Target: MraZ, a transcriptional regulator from Spiroplasma (the sequence may be one domain of it): MLFGKFEHNLDDKSRLTIPSKLRNKLGELVYVTRSIDGLCLEIRTPENFKEWYNELKAQSALSSTTRTVVRTIFSNTDEIAIDGSGRIKLPTNLLEEVGISKTVQITGAGEWVEIWDKDKHQIYSIDAKSQLVEAAEKLGGVN
Starting binder, a 64-residue minibinder and the first baseline: SRAERIRELAEETLPALKRYVGATGDPEVYRLYKKLFFLLARGESASVIRSALEEVAEWVRRNQ

All structures here are computed, and the effect of each replacement is judged from a structure prediction model's view of the interface; nothing is measured.

## Variant 1: E12K, V21I, G25L

Combining E12K and V21I in helix 1 with G25L in the loop after it is predicted to be severely damaging, so the baseline stands. In the baseline, E12 forms a salt bridge with target K138, V21 packs against target A109, and G25 lies loosely near target F3, T107 and G108. The variant has no reliably predicted placement on the target, so its new contacts cannot be read. One likely contributor is charge: K12 would place a positive side chain near the positive K138. The three effects are not separated.

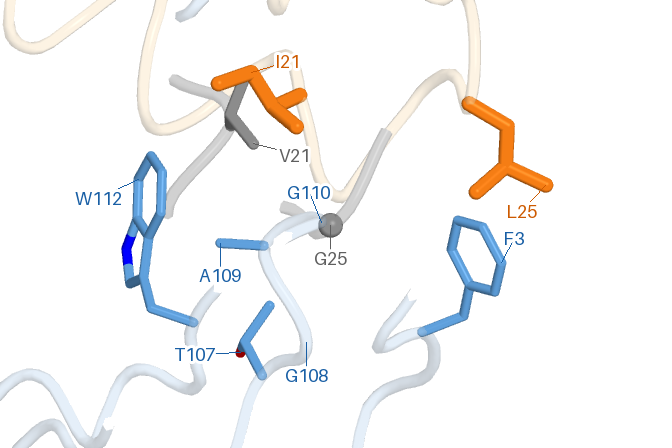
Close-up of V21I and G25L near target F3, T107, G108, A109, G110 and W112, with the old side chains in gray, the new ones in orange and the target's residues in blue. These views use one predicted model apiece and draw its polar contacts as dashes; a bond that most other predictions lack is treated as absent in the text.

## Variant 2: L9V, Y30F, Y33S

L9V in helix 1, together with Y30F and Y33S in helix 2, brings a predicted loss, and the baseline is kept. V9 still reaches target K138 and L139 but no longer A135. F30 keeps its packing on target M1, F3 and G110, while the hydrogen bond and packing that Y30 makes with E111 disappear. S33 gives up the packing of Y33 on target W112. Elsewhere, binder K18 and R19 lose salt bridges to target E42 and D37, though G25 gains a backbone hydrogen bond with G4. The missing hydroxyl at position 30 probably matters, since phenylalanine cannot hydrogen-bond to E111, but the other replacements may contribute.

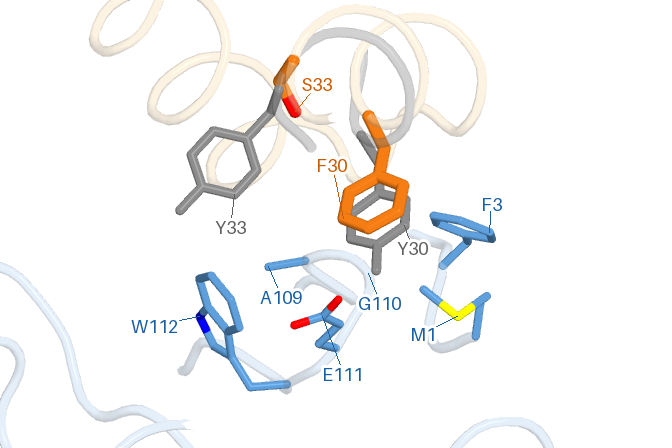
Close-up of Y30F and Y33S with target M1, F3, A109, G110, E111 and W112.

## Variant 3: R5N, R19A, Y30M

With R5N and R19A in helix 1 and Y30M in helix 2, the complex is predicted to be strongly destabilized; the baseline does not change. Before replacement, R5 makes only a marginal contact with target V142, R19 pairs with D37 and packs on A128, and Y30 covers M1, F3, G110 and E111 while hydrogen-bonding to E111. The model gives no dependable arrangement for the variant. A plausible reason is lost polarity and charge, as A19 cannot pair with D37 and M30 has no hydroxyl for E111. The variant does not show which replacement weighs most.

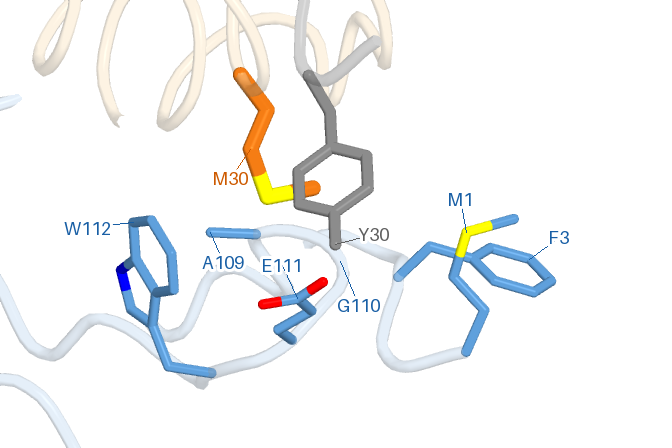
Close-up of Y30M with target M1, F3, A109, G110, E111 and W112.

## Variant 4: E12D, A16I, A23D, V60A

Three helix 1 replacements, E12D, A16I and A23D, join V60A in helix 3, and the set is predicted to be highly damaging. The baseline carries on unchanged. In it, E12 pairs with target K138, A16 packs on Q131 and L132, and A23 packs on S125 while its backbone hydrogen-bonds to H121. V60 covers target L132, V133 and A136. The variant's docking is too uncertain for a contact comparison. The smaller A60 probably offers less nonpolar surface to that last group, though the loss cannot be assigned to it alone.

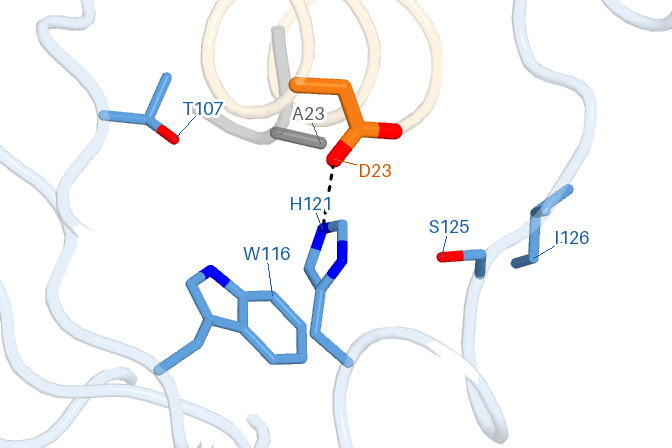
Close-up of A23D with target T107, W116, H121, S125 and I126.

## Variant 5: Y20M

The single replacement Y20M, in helix 1, is predicted to be highly advantageous, and this variant becomes the new baseline. M20 packs on the same target residues as Y20 did: A128, K129 and L132. Around it, binder G22 gains a backbone hydrogen bond to H121, G25 gains one with the backbone of G4, and R50 gains one to the backbone of L139. In exchange, the K18 salt bridge with E42, the A23 hydrogen bond to H121 and the V60 contact with A136 are lost. A flexible, nonpolar methionine may suit this largely nonpolar patch better than a rigid ring, and here the gain belongs to one replacement.

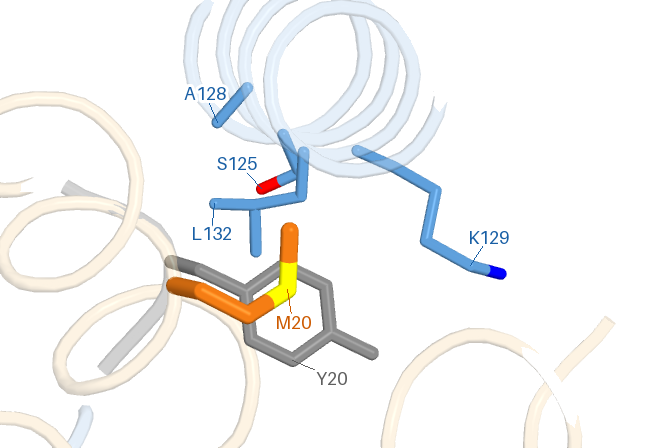
Close-up of Y20M with target S125, A128, K129 and L132.

## Variant 6: E11W, M20L, E58A

E11W and M20L in helix 1, with E58A in helix 3, cause a large predicted loss, leaving the baseline in place. Positions 11 and 58 have no steady target contact before or after replacement. At position 20, leucine retains only L132, whereas M20 also covers A128 and K129. The backbone hydrogen bond from binder G22 to H121 is lost too. Leucine's shorter side chain may reach less of the patch, but the two other replacements keep this from being a clean test.

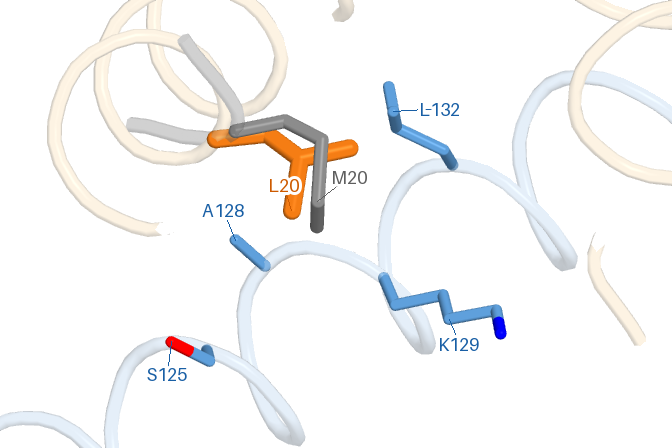
Close-up of M20L with target S125, A128, K129 and L132.

## Variant 7: R2V, P27Q, K34F, E54S

Here R2V in helix 1, P27Q and K34F in helix 2, and E54S in helix 3 are made together; the result is predicted to be damaging, and the baseline holds. V2 still packs on target N143 but loses the hydrogen bond that the R2 side chain makes to its backbone. Q27 keeps the contact with F3. F34 has no steady partner where K34 forms a salt bridge with target E111, and S54 makes only a faint contact with L139. Binder R19, G22 and R50 also lose polar links to E114, H121 and L139. Uncharged side chains at positions 2 and 34 probably serve these polar sites less well, though the shares remain unknown.

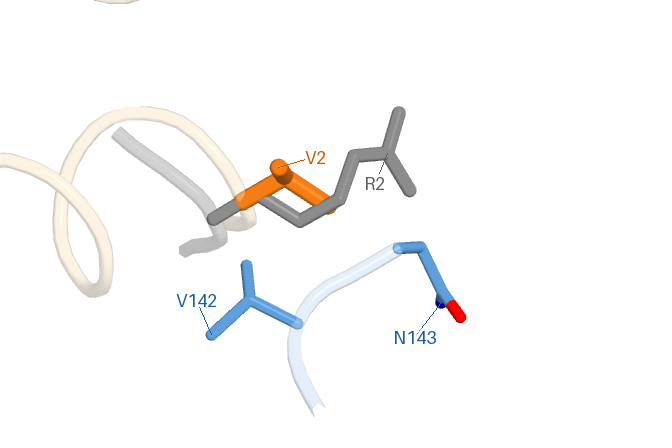
Close-up of R2V with target V142 and N143.

## Variant 8: R5E, E11P, M20L

R5E, E11P and M20L all fall in helix 1, and together they are predicted to destabilize the complex strongly. The baseline is retained. E5 packs on target V142, a firmer contact than R5 makes, and P11, like E11, touches nothing steadily. L20 keeps A128 and L132 but loses K129. Nearby, binder R2 loses both its packing and its hydrogen bond at N143, while R19 exchanges A128 for Y124. Proline tends to disrupt helices, so E11P may disturb helix 1 despite its distance from the target; M20L could also contribute.

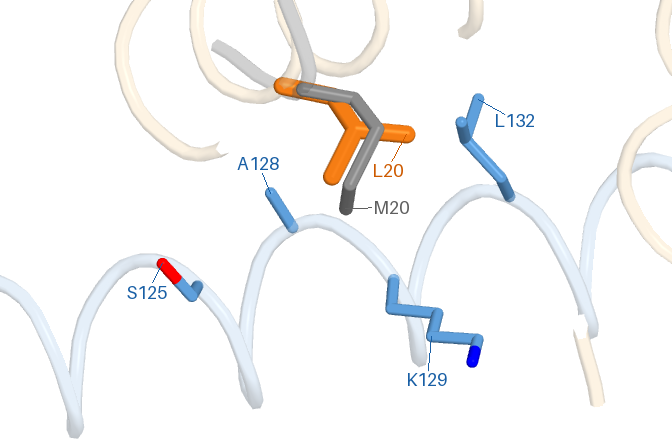
Close-up of M20L with target S125, A128, K129 and L132.

## Variant 9: M20Y, Y30H, E54Q, A57P

M20Y in helix 1, Y30H in helix 2, and E54Q and A57P in helix 3 produce a large predicted loss, and the baseline remains. M20 packs on target A128, K129 and L132; Y30 spans M1, F3, A109, G110 and E111 and hydrogen-bonds to E111. E54 rests on L139, and A57 on A136. None of the replacements' contacts can be judged, because the predicted pose is unreliable. Proline within helix 3 is a likely source of trouble, but returning tyrosine to position 20 or removing it from position 30 may matter as well.

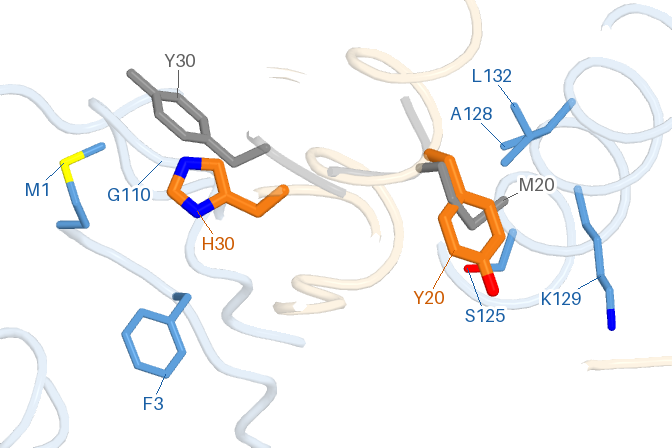
Close-up of Y30H and M20Y with target M1, F3, G110, S125, A128, K129 and L132.

## Variant 10: L17Q, G22E, Y30A, L53V

L17Q and G22E in helix 1, Y30A in helix 2 and L53V in helix 3 are together predicted to be severely damaging; the baseline is not replaced. L17 packs on target L132, and L53 on L139. The backbone of G22 hydrogen-bonds to T107 and H121, while Y30 makes its broad contact and its hydrogen bond to E111. The variant offers no trustworthy pose for comparison. Alanine at position 30 has neither ring nor hydroxyl, which probably costs contact there, but the combination hides each replacement's share.

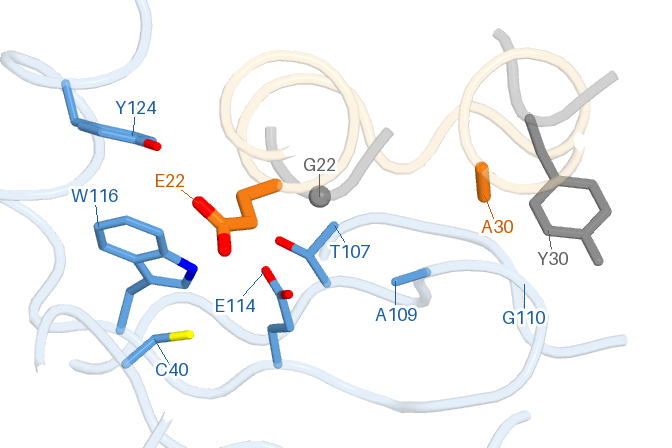
Close-up of G22E and Y30A with target C40, T107, A109, G110, E114, W116 and Y124.

## Variant 11: G22S

G22S, a lone replacement near the end of helix 1, is predicted to be tolerated, with essentially no net change, and the baseline is not updated. The backbone at position 22 keeps its hydrogen bonds to target T107 and H121. S22 adds a hydrogen bond to E114 and packing on Y124. At the same time, binder K18 leaves W112, and R19 loses its salt bridges with D37 and E114 while gaining contacts with Y124 and Q131. The local polar gain may simply be offset by these losses.

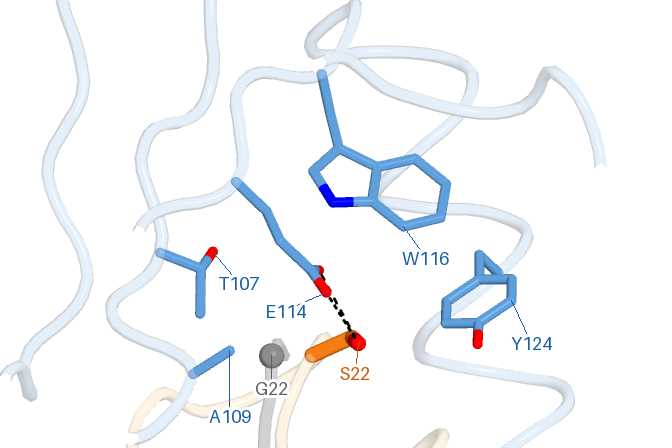
Close-up of G22S with target T107, A109, E114, W116 and Y124.

## Variant 12: P15I, G22S, T24S, A57R

P15I, G22S and T24S in helix 1, with A57R in helix 3, give a predicted gain, and the variant becomes the baseline. I15 makes a light contact with target Q131 where P15 has none. S22 again adds E114 and Y124 to its retained backbone hydrogen bonds. S24 stays loosely placed near G4, K5 and T107, and R57 still packs on A136. Binder E12 now also packs on K138, although T13 loses A135 and R19 loses its salt bridge with D37. Since G22S alone is roughly neutral, the gain probably needs the other replacements, but the contacts do not single one out.

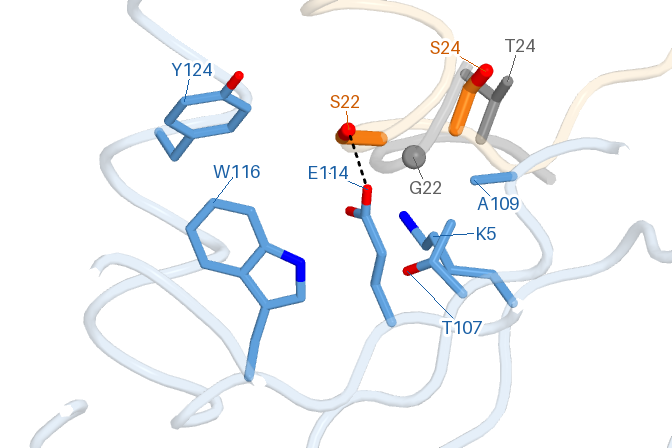
Close-up of G22S and T24S with target K5, T107, A109, E114, W116 and Y124.

## Variant 13: L9F, G25A, P27I

L9F in helix 1, G25A in the loop and P27I at the start of helix 2 are predicted to cost the complex heavily, so the baseline persists. F9 packs on target K138 and V142 but leaves A135 and L139. A25 packs on G4 without the backbone hydrogen bond that G25 makes there, while I27 keeps F3 and adds M1. R19 and K18 gain polar contacts, yet S22 loses its backbone hydrogen bond to T107. The bulkier F9 may fit the leucine's site poorly; the other two replacements could share the effect.

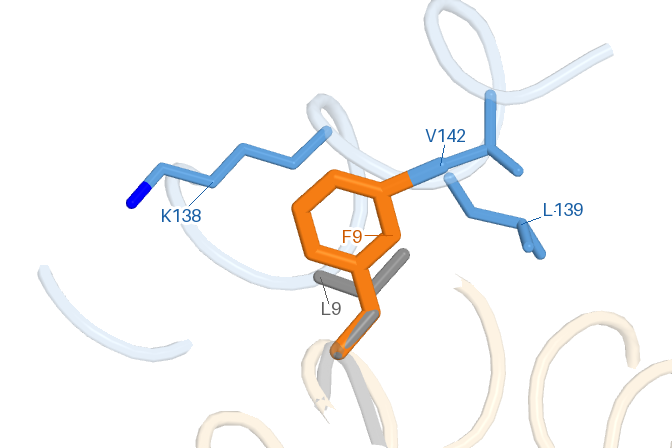
Close-up of L9F with target K138, L139 and V142, with the old binder laid onto the new pose.

## Variant 14: I15L, L17R, R57N

I15L and L17R in helix 1, plus R57N in helix 3, are predicted to be severely damaging, and the baseline stays. I15 touches target Q131 only lightly, L17 packs on L132, and R57 packs on A136. The variant's own pose is not predicted with confidence. A charged arginine is probably a poor partner for nonpolar L132, although the variant does not isolate L17R.

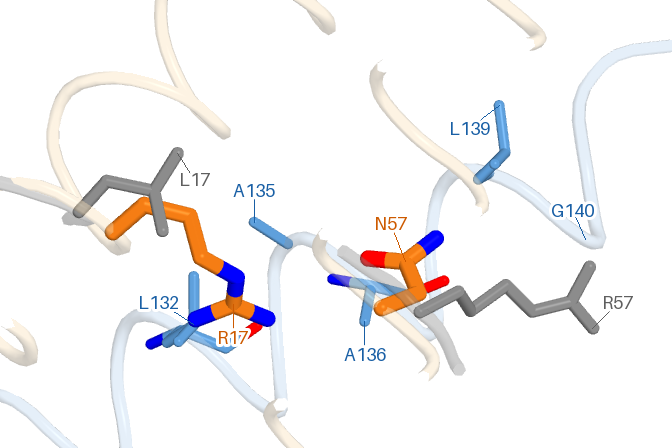
Close-up of R57N and L17R with target L132, A135, A136, L139 and G140, with the variant laid onto the earlier design's pose.

## Variant 15: R2K, S22G, S24T

Three helix 1 replacements, R2K, S22G and S24T, result in a predicted loss; the baseline is unchanged. K2 still packs on target N143 but lacks the hydrogen bond from the R2 side chain to its backbone. G22 keeps its backbone hydrogen bonds to T107 and H121 while losing the serine's contacts with E114 and Y124. T24 remains a light contact, as S24 was. The lost polar contacts at positions 2 and 22 may both count, and the variant cannot divide the effect.

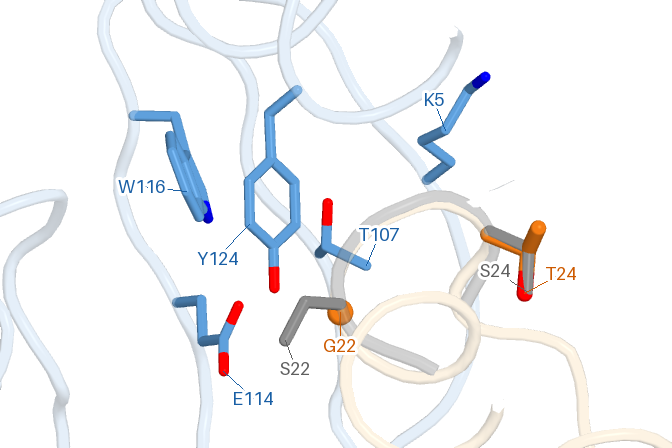
Close-up of S22G and S24T with target K5, T107, E114, W116 and Y124.

## Variant 16: F38A, V48S, W59Y

F38A in helix 2, with V48S and W59Y in helix 3, is predicted to be advantageous, and the variant takes over as the baseline. Positions 38 and 48 have no steady target contact before or after. Position 59 packs on target L132 as either tryptophan or tyrosine. The listed contacts therefore do not explain the gain, and it cannot be credited to any one replacement.

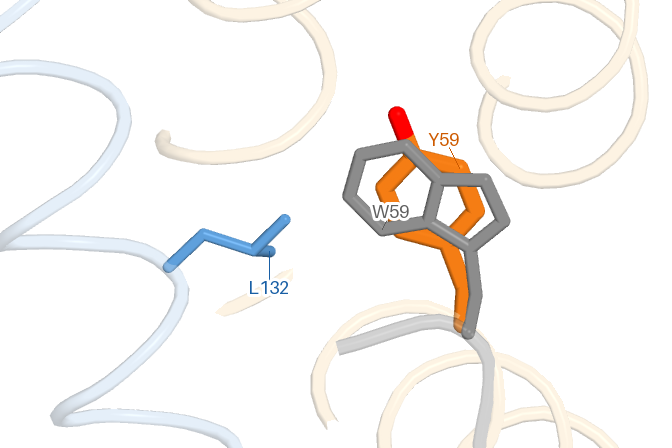
Close-up of W59Y with target L132.

## Variant 17: L17V, V21I, L53A

L17V and V21I in helix 1 and L53A in helix 3 are together predicted to be damaging, and the baseline is kept. V17 only grazes target L132, while I21 and A53 keep their contacts with A109 and L139. Binder L9 loses A135, E12 loses its packing on K138, and Y30 loses A109. Smaller side chains at positions 17 and 53 probably supply less nonpolar surface, though V21I is not excluded as a contributor.

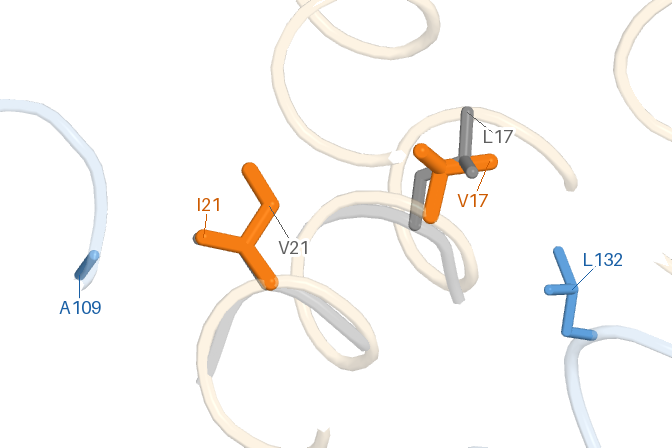
Close-up of V21I and L17V with target A109 and L132.

## The best design

The best design overall is Variant 16, with a large predicted gain over the starting binder and a confidently predicted interface. It carries Y20M, P15I, G22S, T24S, A57R, F38A, V48S and W59Y: SRAERIRELAEETLIALKRMVSASGDPEVYRLYKKLFALLARGESASSIRSALEEVREYVRRNQ

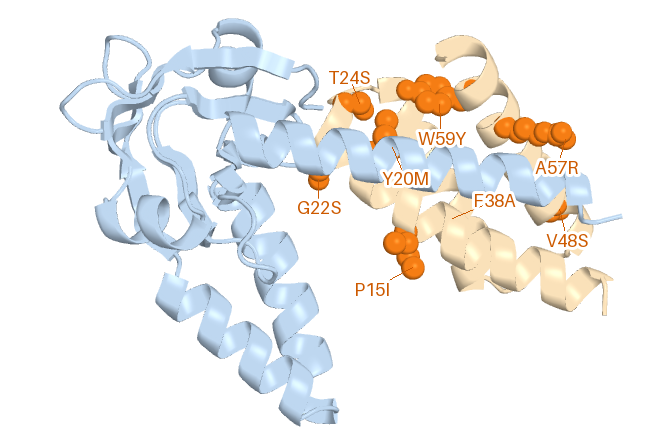
The whole final complex, with the target in pale blue, the binder in pale orange and the side chains that differ from the start as orange spheres.

## What this target wants from a binder

The predictions favor a nonpolar core facing the target's helical residues A128 to L139. Binder L9, L17, M20, L53 and V60 carry much of it. M20 has the clearest support, because Y20M was tried alone; leucine there appears only in losing combinations. Shorter, polar or charged replacements at position 17 also appear only in losing sets, as do smaller ones at 53 and 60, and both valine and phenylalanine at 9.

Around that core, polar partners matter. Y30 combines an aromatic surface for M1 and F3 with a hydrogen bond to E111, and every replacement tried there belongs to a losing set. E12 suits positive K138, and R2 hydrogen-bonds to the backbone of N143. At position 22, a small residue fits: serine alone is about as good as glycine. G25 is best left as glycine, given its backbone hydrogen bond with G4.

The predictions advise against reversing the charge at position 12, placing charge against L132, or putting proline inside a helix. Most of these cautions come from combined replacements, so they are leads to test singly rather than settled rules. The gain from F38A, V48S and W59Y is also a reminder that contacts alone do not account for every predicted improvement.